A phenylalanine on a helix of the Smg homolog from Aeromonas hydrophila stands out at this site, contacted by two helices of a 64-residue minibinder. Every complex here is a computed model, and every binding outcome a prediction rather than a measurement.

Target: MFDVLMYLFETYIHSDADVMVEQNELTDELSRAGFDKDEIEKALNWLERLANLHDSEREVYVAASAQGSMRIYAPQELARLSTECRGFLLFLEQAQVLNAETREICIERLLELDKPDIELDDLKWVVMMVLFNVPGSENAYQQMEELVFDESDGVIH

Starting binder: MEEFYRFLADIASKMPPGDKRKLLELLRRMQAAEGDPKKMLELNIQIDIHMIAVYFRHMRERRQ

Predicted starting complex, target first:
Amino acid sequence: MFDVLMYLFETYIHSDADVMVEQNELTDELSRAGFDKDEIEKALNWLERLANLHDSEREVYVAASAQGSMRIYAPQELARLSTECRGFLLFLEQAQVLNAETREICIERLLELDKPDIELDDLKWVVMMVLFNVPGSENAYQQMEELVFDESDGVIH
Amino acid sequence: MEEFYRFLADIASKMPPGDKRKLLELLRRMQAAEGDPKKMLELNIQIDIHMIAVYFRHMRERRQ
């Protein structure tokens, strides 16, 4: 399903038109591109779960007692999330860009990407999209945006 | 809901003209679809795809 997602993002990068793709047209386009129906459904379901973060069932209850604790990763998580990725998640939490709730949402979204090795670039856009969609995370999104886009410009000589 | 639209409009103001136009059109359609949860979800999915595509465009432009 990750290949379906990358195809979608690539297609929209190169599109010049104001064409709005309805969900049924989206499925038809992916089928014409040669993707298997099950892979298309997995990719669209992943996007639906991301968009559903906007749905307020995720009412924020943040346990203050989790402050300062390192997250312990299970073996299946360690197999997918490199030391670099885990370090970046820790950094974002220490900078208060992520809290315990949004951290867990990010990990869930990352592990469902059906990609054996999660790359740091994958982590960056997934975290940004979680913060974009979670109500009340607008300031955290802006902080994340500055971190990602200022990364090449923020070096002090 | 108005907070979300303001948030989107602020994000759009920082985008290149083509990306901005597409996001603003999605926003207009979302406003017109208020009260239809199924259409709202479909438009949220399209907005998310657009936002990720803009991310990848930005990262490619940084490539040497």
């Amino acid at each position: 399903m990750f290949d379906v997602l990358m195809y979608l993002f690539e297609t929209y990068i190169h599109s010049d038109a104001d064409v709005m793709v309805e969900q049924n047209e989206l499925t038809d386009e992916l089928s014409r591109a040669g993707f298997d129906k099950d892979e298309i459904e997995k990719a669209l379901n992943w996007l639906e779960r991301l968009a559903n973060l906007h749905d307020s069932e995720r009412e924020v209850y943040v346990a203050a007692s989790a402050q300062g604790s390192m997250r312990i990763y299970a073996p299946q998580e360690l197999a997918r999330l490199s030391t670099e990725c885990r370090g970046f998640l820790l950094f974002l939490e220490q900078a208060q860009v992520l809290n315990a709730e949004t951290r867990e949402i990010c990990i869930e979204r990352l592990l469902e990407l059906d990609k054996p090795d999660i790359e740091l670039d994958d982590l960056k856009w997934v975290v940004m999209m979680v913060l974009f969609n979670v109500p009340g995370s607008e300031n955290a999104y802006q902080q994340m945006e500055e971190l990602v886009f200022d990364e090449s410009d923020g070096v002090i000589h | 809901m108005e907070e979300f639209y303001r948030f989107l409009a602020d994000i759009a103001s920082k985008m290149p003209p083509g990306d901005k136009r597409k996001l603003l059109e999605l926003l207009r359609r979302m406003q017109a679809a208020e009260g239809d949860p199924k259409k709202m979800l479909e438009l949220n999915i399209q907005i998310d795809i657009h936002m990720i595509a803009v991310y990848f465009r930005h990262m490619r432009e940084r490539r040497q």

That residue is target Phe132. Below, mutated residues belong to the binder and their contact partners to the target. Each candidate is built on and compared with the working design, the best so far.

Problem. Lys22 in helix 2 and Arg57 in helix 3 hydrogen-bond to the backbone of target Ser15 and Ile13, respectively. Are Lys22Asn and Arg57His likely to reinforce the interaction?

Solution. No, it is likely left as is, and neither is kept. Asn22 bonds to target His14 and His57 still rests against Ile13, perhaps offsetting the lost bonds.

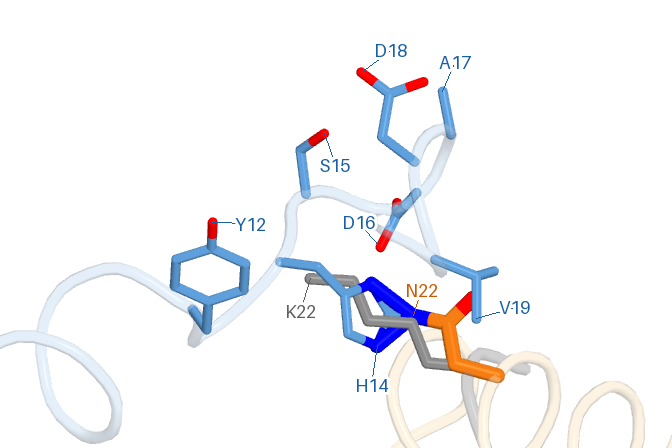
Lys22Asn near target His14 and Val19, with the old side chain gray, the new orange and target residues blue. These views use one predicted model apiece and draw its polar contacts as dashes; some don't hold up in repeat predictions, and the text doesn't count them.

Problem. Lys22 bonds to target Ser15, while Ile52 in helix 3 nestles among Phe9, Trp125 and Met129. Briefly: Lys22Gly with Ile52Gly, and binding?

Solution. Essentially no predicted effect, so the working design stays. Both glycines make only faint contact, but a new salt bridge from binder Arg21 to target Asp16 may compensate.

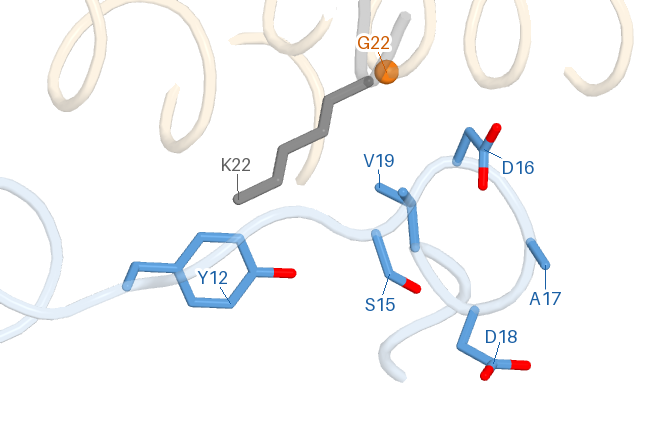
Lys22Gly near target Ser15, Asp16 and Val19.

Problem. In helix 3, Gln46 bonds to the backbone of target Val21, and His58 lies against Phe149. Is binding impaired by Gln46Ala and His58Arg?

Solution. Not at all; predicted binding is enhanced, and both carry forward. Ala46 fits against target Val19 and Val21, while Arg58 retains Phe149 and pairs with Glu145. Nonpolar fit, charge pairing or both could be responsible.

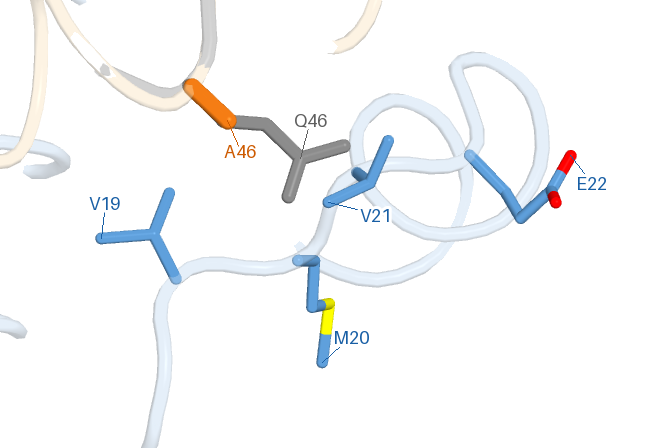
Gln46Ala beside target Val19 and Val21.

Problem. In helix 3, Leu41 contacts target Glu48, while Asp48 touches Leu50 and Met129 and bonds to Asn133. How does the Leu41Thr, Asp48Asn candidate bind?

Solution. It is predicted to bind much as the working design does, and is set aside. Thr41 still meets Glu48 and Asn48 keeps the Asn133 bond, suggesting that this bond needs no charge.

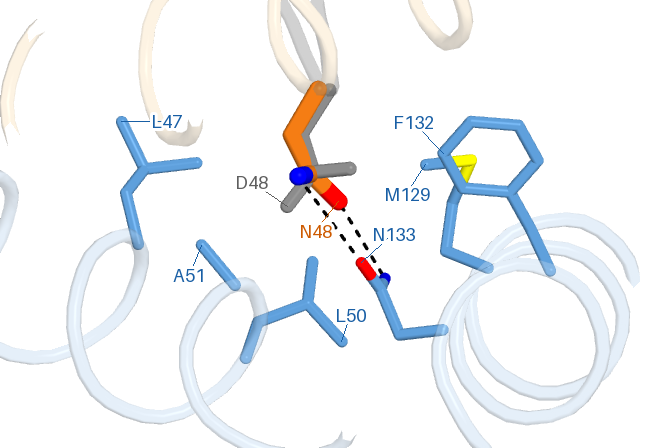
Asp48Asn among target Ala51, Met129 and Asn133.

Problem. Early in helix 3, Lys39 forms a salt bridge with target Glu22, and Leu43 touches Val21. Does the Lys39Asn, Leu43Ile candidate lose affinity?

Solution. No, predicted affinity is preserved, though neither mutation is kept. Both new residues merely graze Val21, so these loop contacts may contribute little.

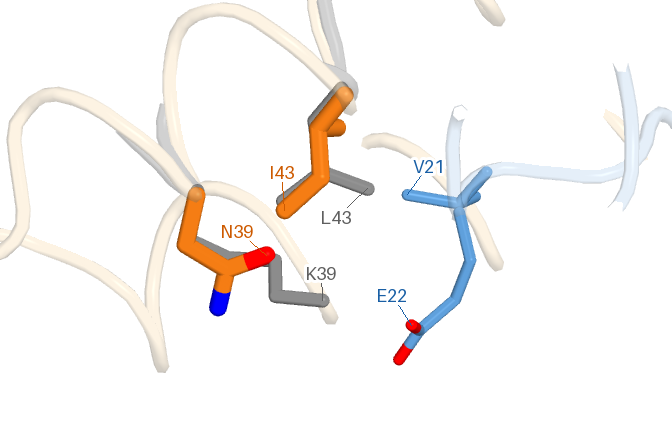
Lys39Asn and Leu43Ile near target Val21 and Glu22.

Problem. Late in helix 3, Phe56 contacts target Met6, Phe9, Ile13 and Trp125, while Arg60 bonds to Glu10 and His14. Are Phe56Leu and Arg60His likely to reinforce the interaction?

Solution. No, it is likely unchanged, and the working design stands. Leu56 retains Phe9 and Ile13, and His60 has no lasting partner. The ring and salt bridge appear dispensable here.

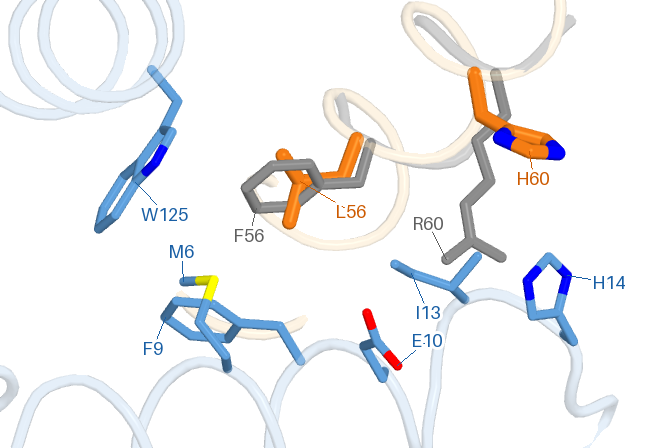
Phe56Leu and Arg60His near target Phe9, Glu10 and Ile13.

Problem. Leu8 in helix 1 leans on target Phe132, and Lys39 pairs with Glu22. Briefly: Leu8Val with Lys39Arg, and binding?

Solution. The pair improves predicted binding and is adopted. Both positions keep their partners, while binder Asn44 gains contact with target Ala51 and a bond to Asn133. Subtly better seating may explain the gain.

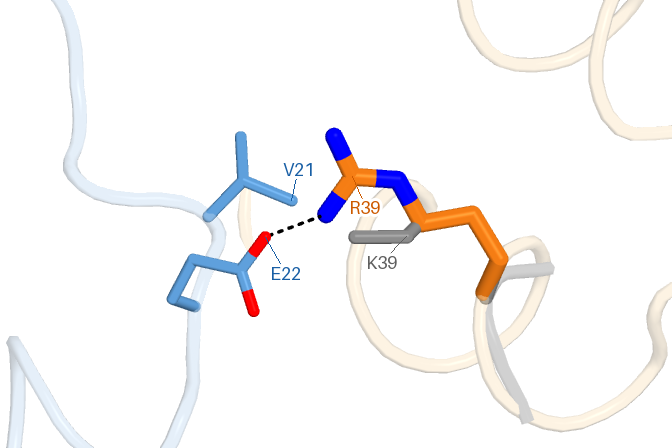
Lys39Arg beside target Val21 and Glu22.

Problem. Asp48 bonds to target Asn133, Ile52 sits among Phe9, Trp125 and Met129, and Arg57 holds Ile13. Is binding impaired by Asp48Phe, Ile52Asp and Arg57Met?

Solution. Yes, predicted binding is severely impaired, and the candidate is dropped. No reliable arrangement emerges. Burying a carboxylate in a hydrophobic patch is a plausible cause, but the mutations cannot be separated.

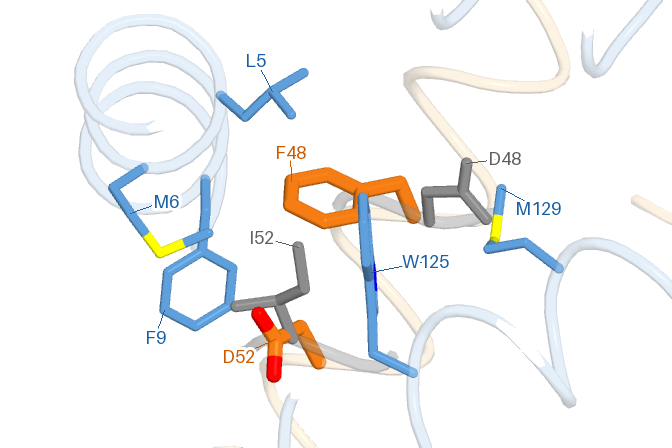
Asp48Phe and Ile52Asp near target Phe9, Trp125 and Met129, with the old binder overlaid on the new pose.

Problem. Phe56 covers the patch around target Phe9, Arg57 bonds to Ile13, and Arg60 pairs with Glu10. How does the Phe56Lys, Arg57Ile, Arg60Tyr candidate bind?

Solution. It is predicted to bind slightly more tightly, and becomes the working design. Lys56 lies along Met6 and Phe9, presumably using its hydrocarbon stem, Ile57 touches Ile13, and Tyr60 lacks a steady partner. New contacts from binder Met59 and Arg62 to target Val148 and Phe149 may help.

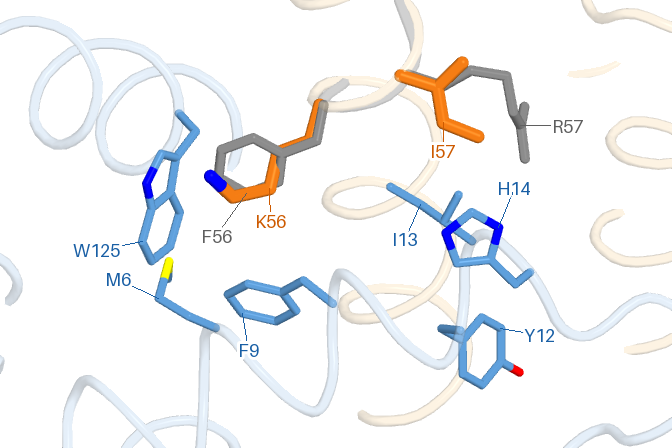
Phe56Lys and Arg57Ile near target Met6, Phe9 and Ile13.

Problem. Met1, at the binder's tip, touches target His54, and Lys56 contacts Met6 and Phe9. Does the Met1His, Lys56Leu candidate lose affinity?

Solution. Yes, much predicted affinity is lost, and both mutations are discarded. The binder cannot be placed with confidence, so contacts offer no explanation, and leucine at 56 is tolerated in an earlier setting.

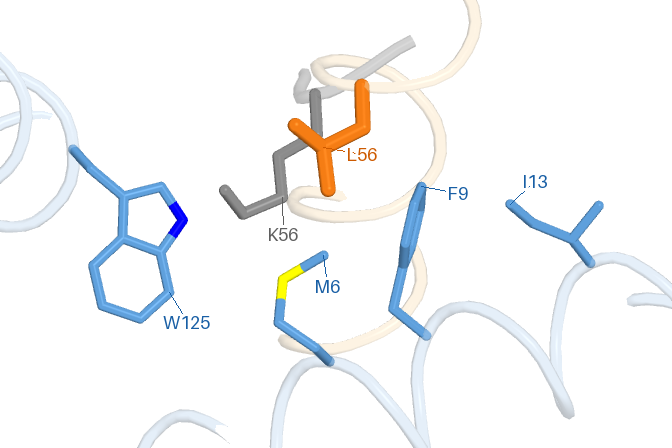
Lys56Leu near target Met6, Phe9 and Trp125.

Problem. Phe4 in helix 1 spans target His54 and Phe132, and Leu41 meets Glu48. Are Phe4Tyr and Leu41Asn likely to reinforce the interaction?

Solution. No, it is likely undermined, so neither stays. Asn41 bonds to Glu48, but Tyr4 only skims its partners, and binder Asn44 loses target Ala51 and Asn133. The added hydroxyl may unseat the ring.

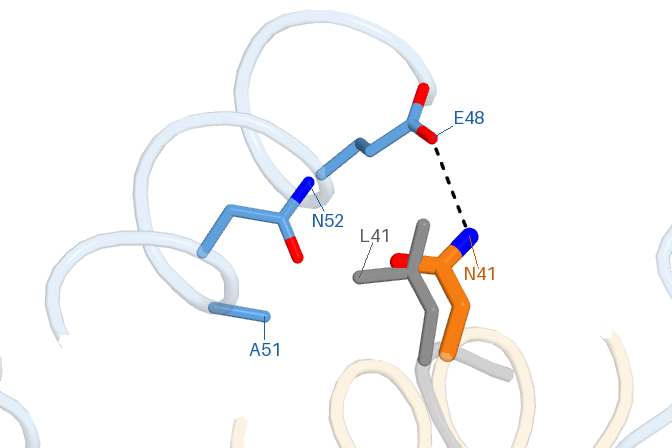
Leu41Asn beside target Glu48.

Problem. Arg29 in helix 2 brushes target Val19 and Val21, while Asn44 in helix 3 touches Ala51 and bonds to Asn133. Briefly: Arg29Tyr with Asn44Thr, and binding?

Solution. No appreciable effect is predicted, and the working design remains. Thr44 gives up the Asn133 bond, a loss perhaps balanced by Tyr29 settling against target Asp18 and Val21.

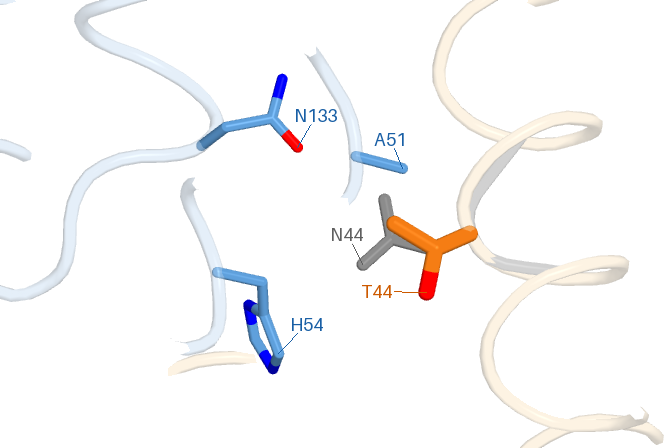
Asn44Thr near target Ala51 and Asn133.

Problem. Met1 and Phe4 both contact target His54, and Phe4 also meets Phe132. Is binding impaired by Met1Ala and Phe4Thr?

Solution. Yes, modelled binding is greatly impaired, and the pair is rejected. The binder shifts, bringing Thr4 to target Val97 and Leu131 and pulling binder Phe7 off Phe132, Glu138 and Tyr141. Losing the ring plausibly unmoors helix 1, though Met1Ala may contribute.

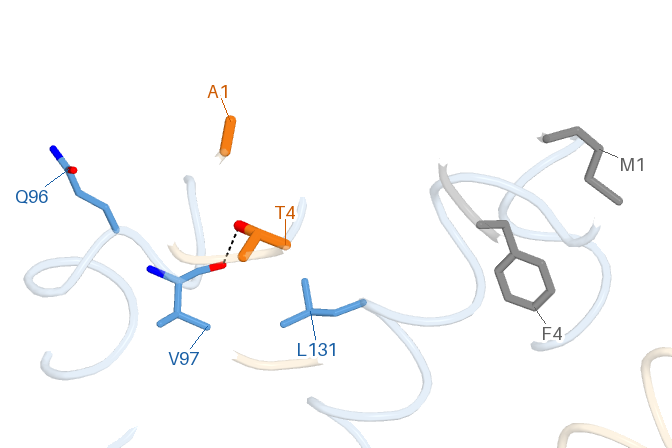
Phe4Thr and Met1Ala near target Gln96, Val97 and Leu131, with the old binder overlaid on the new pose.

Problem. Arg39 now only grazes target Val21 and Glu22, while Lys56 lies along Met6 and Phe9. How does the Arg39Met, Lys56Phe candidate bind?

Solution. It is predicted to bind more weakly than the working design, which stays. Met39 remains peripheral, and Phe56 regains target Ile13 and Trp125, so local packing does not explain the decline. Removing positive charges may lessen attraction to this acidic target.

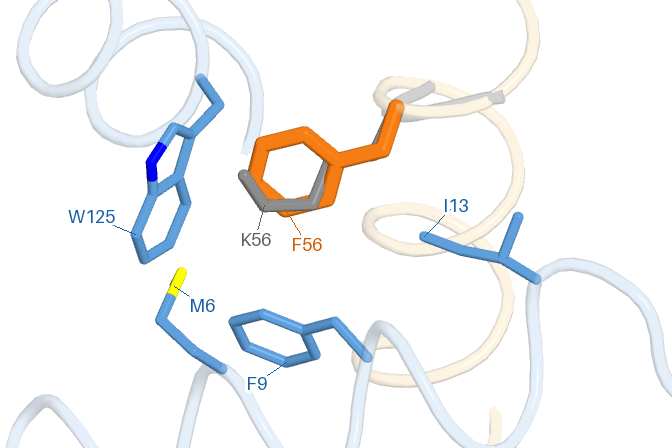
Lys56Phe among target Met6, Phe9, Ile13 and Trp125.

Problem. Phe7 in helix 1 contacts target Phe132, Glu138 and Tyr141, while Asn44 and Asp48 bond to Asn133. Does the Phe7Arg, Asn44Leu, Asp48Tyr candidate lose affinity?

Solution. Yes, computed affinity falls, and nothing carries forward. Arg7 loses Tyr141, and Leu44 keeps only target Ala51. Tyr48 makes broad contact, but its bulk may displace neighbours, since binder Ile47 leaves Phe132.

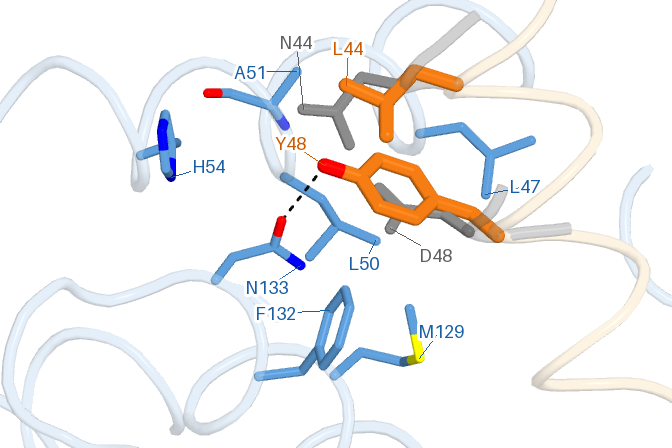
Asp48Tyr and Asn44Leu near target Ala51, Phe132 and Asn133.

Problem. Asn44 engages target Ala51 and Asn133, and Lys56 touches Met6 and Phe9. Are Asn44Arg and Lys56Leu likely to reinforce the interaction?

Solution. No, it is likely undermined, and both are left behind. Arg44 reaches target His54 while binder Phe4 loses it, suggesting competition. Leu56 retains only Phe9 and may share the blame.

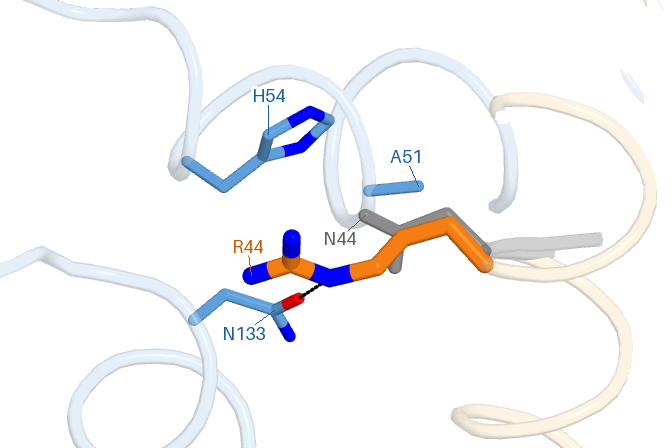
Asn44Arg near target Ala51, His54 and Asn133.

Problem. Met1 rests against target His54, and Ile57 against Ile13. Briefly: Met1Asp with Ile57Arg, and binding?

Solution. The pair improves predicted binding and is kept. Asp1 hardly reaches His54 and Arg57 still meets Ile13, so contacts leave the gain unexplained. Aspartate may stabilize the start of helix 1, and arginine may suit the target's negative charge.

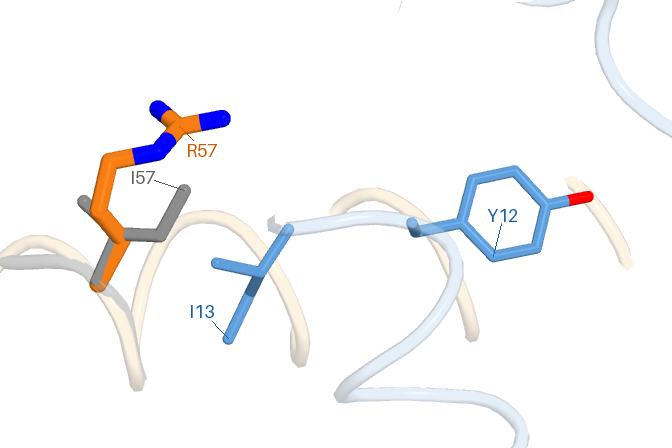
Ile57Arg beside target Tyr12 and Ile13.

This candidate is the best overall, predicted to bind far better than the start. It carries Met1Asp, Leu8Val, Lys39Arg, Gln46Ala, Phe56Lys, His58Arg and Arg60Tyr.

Final binder: DEEFYRFVADIASKMPPGDKRKLLELLRRMQAAEGDPKRMLELNIAIDIHMIAVYKRRMYERRQ

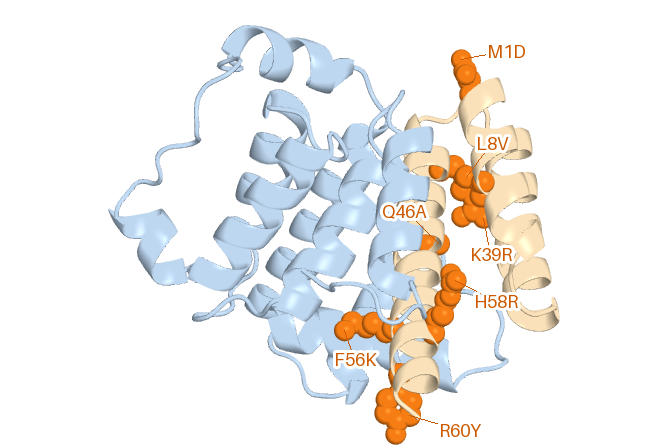
The final complex, with the target pale blue, the binder pale orange and side chains that differ from the start as orange spheres.

The predictions favor a hydrophobic collar around target Phe132, made of binder Phe4, Phe7, Val8, Ile11, Ile47 and Met51. Along helix 3, Ile49, Ile52 and Tyr55 cover the target surface around Phe9 and Trp125, although glycine at 52 is tolerated in one candidate. Compact polar side chains at binder positions 44 and 48 suit target Asn133.

They also favor positive charge along helix 3, with Arg39 and Arg58 facing target Glu22 and Glu145, lysine at 56 and arginine at 57. They lean against replacing binder Phe4 or Phe7, aromatic bulk at 48, a carboxylate at 52 and larger residues at 44. Because every candidate combines mutations, each preference for a single position remains an inference.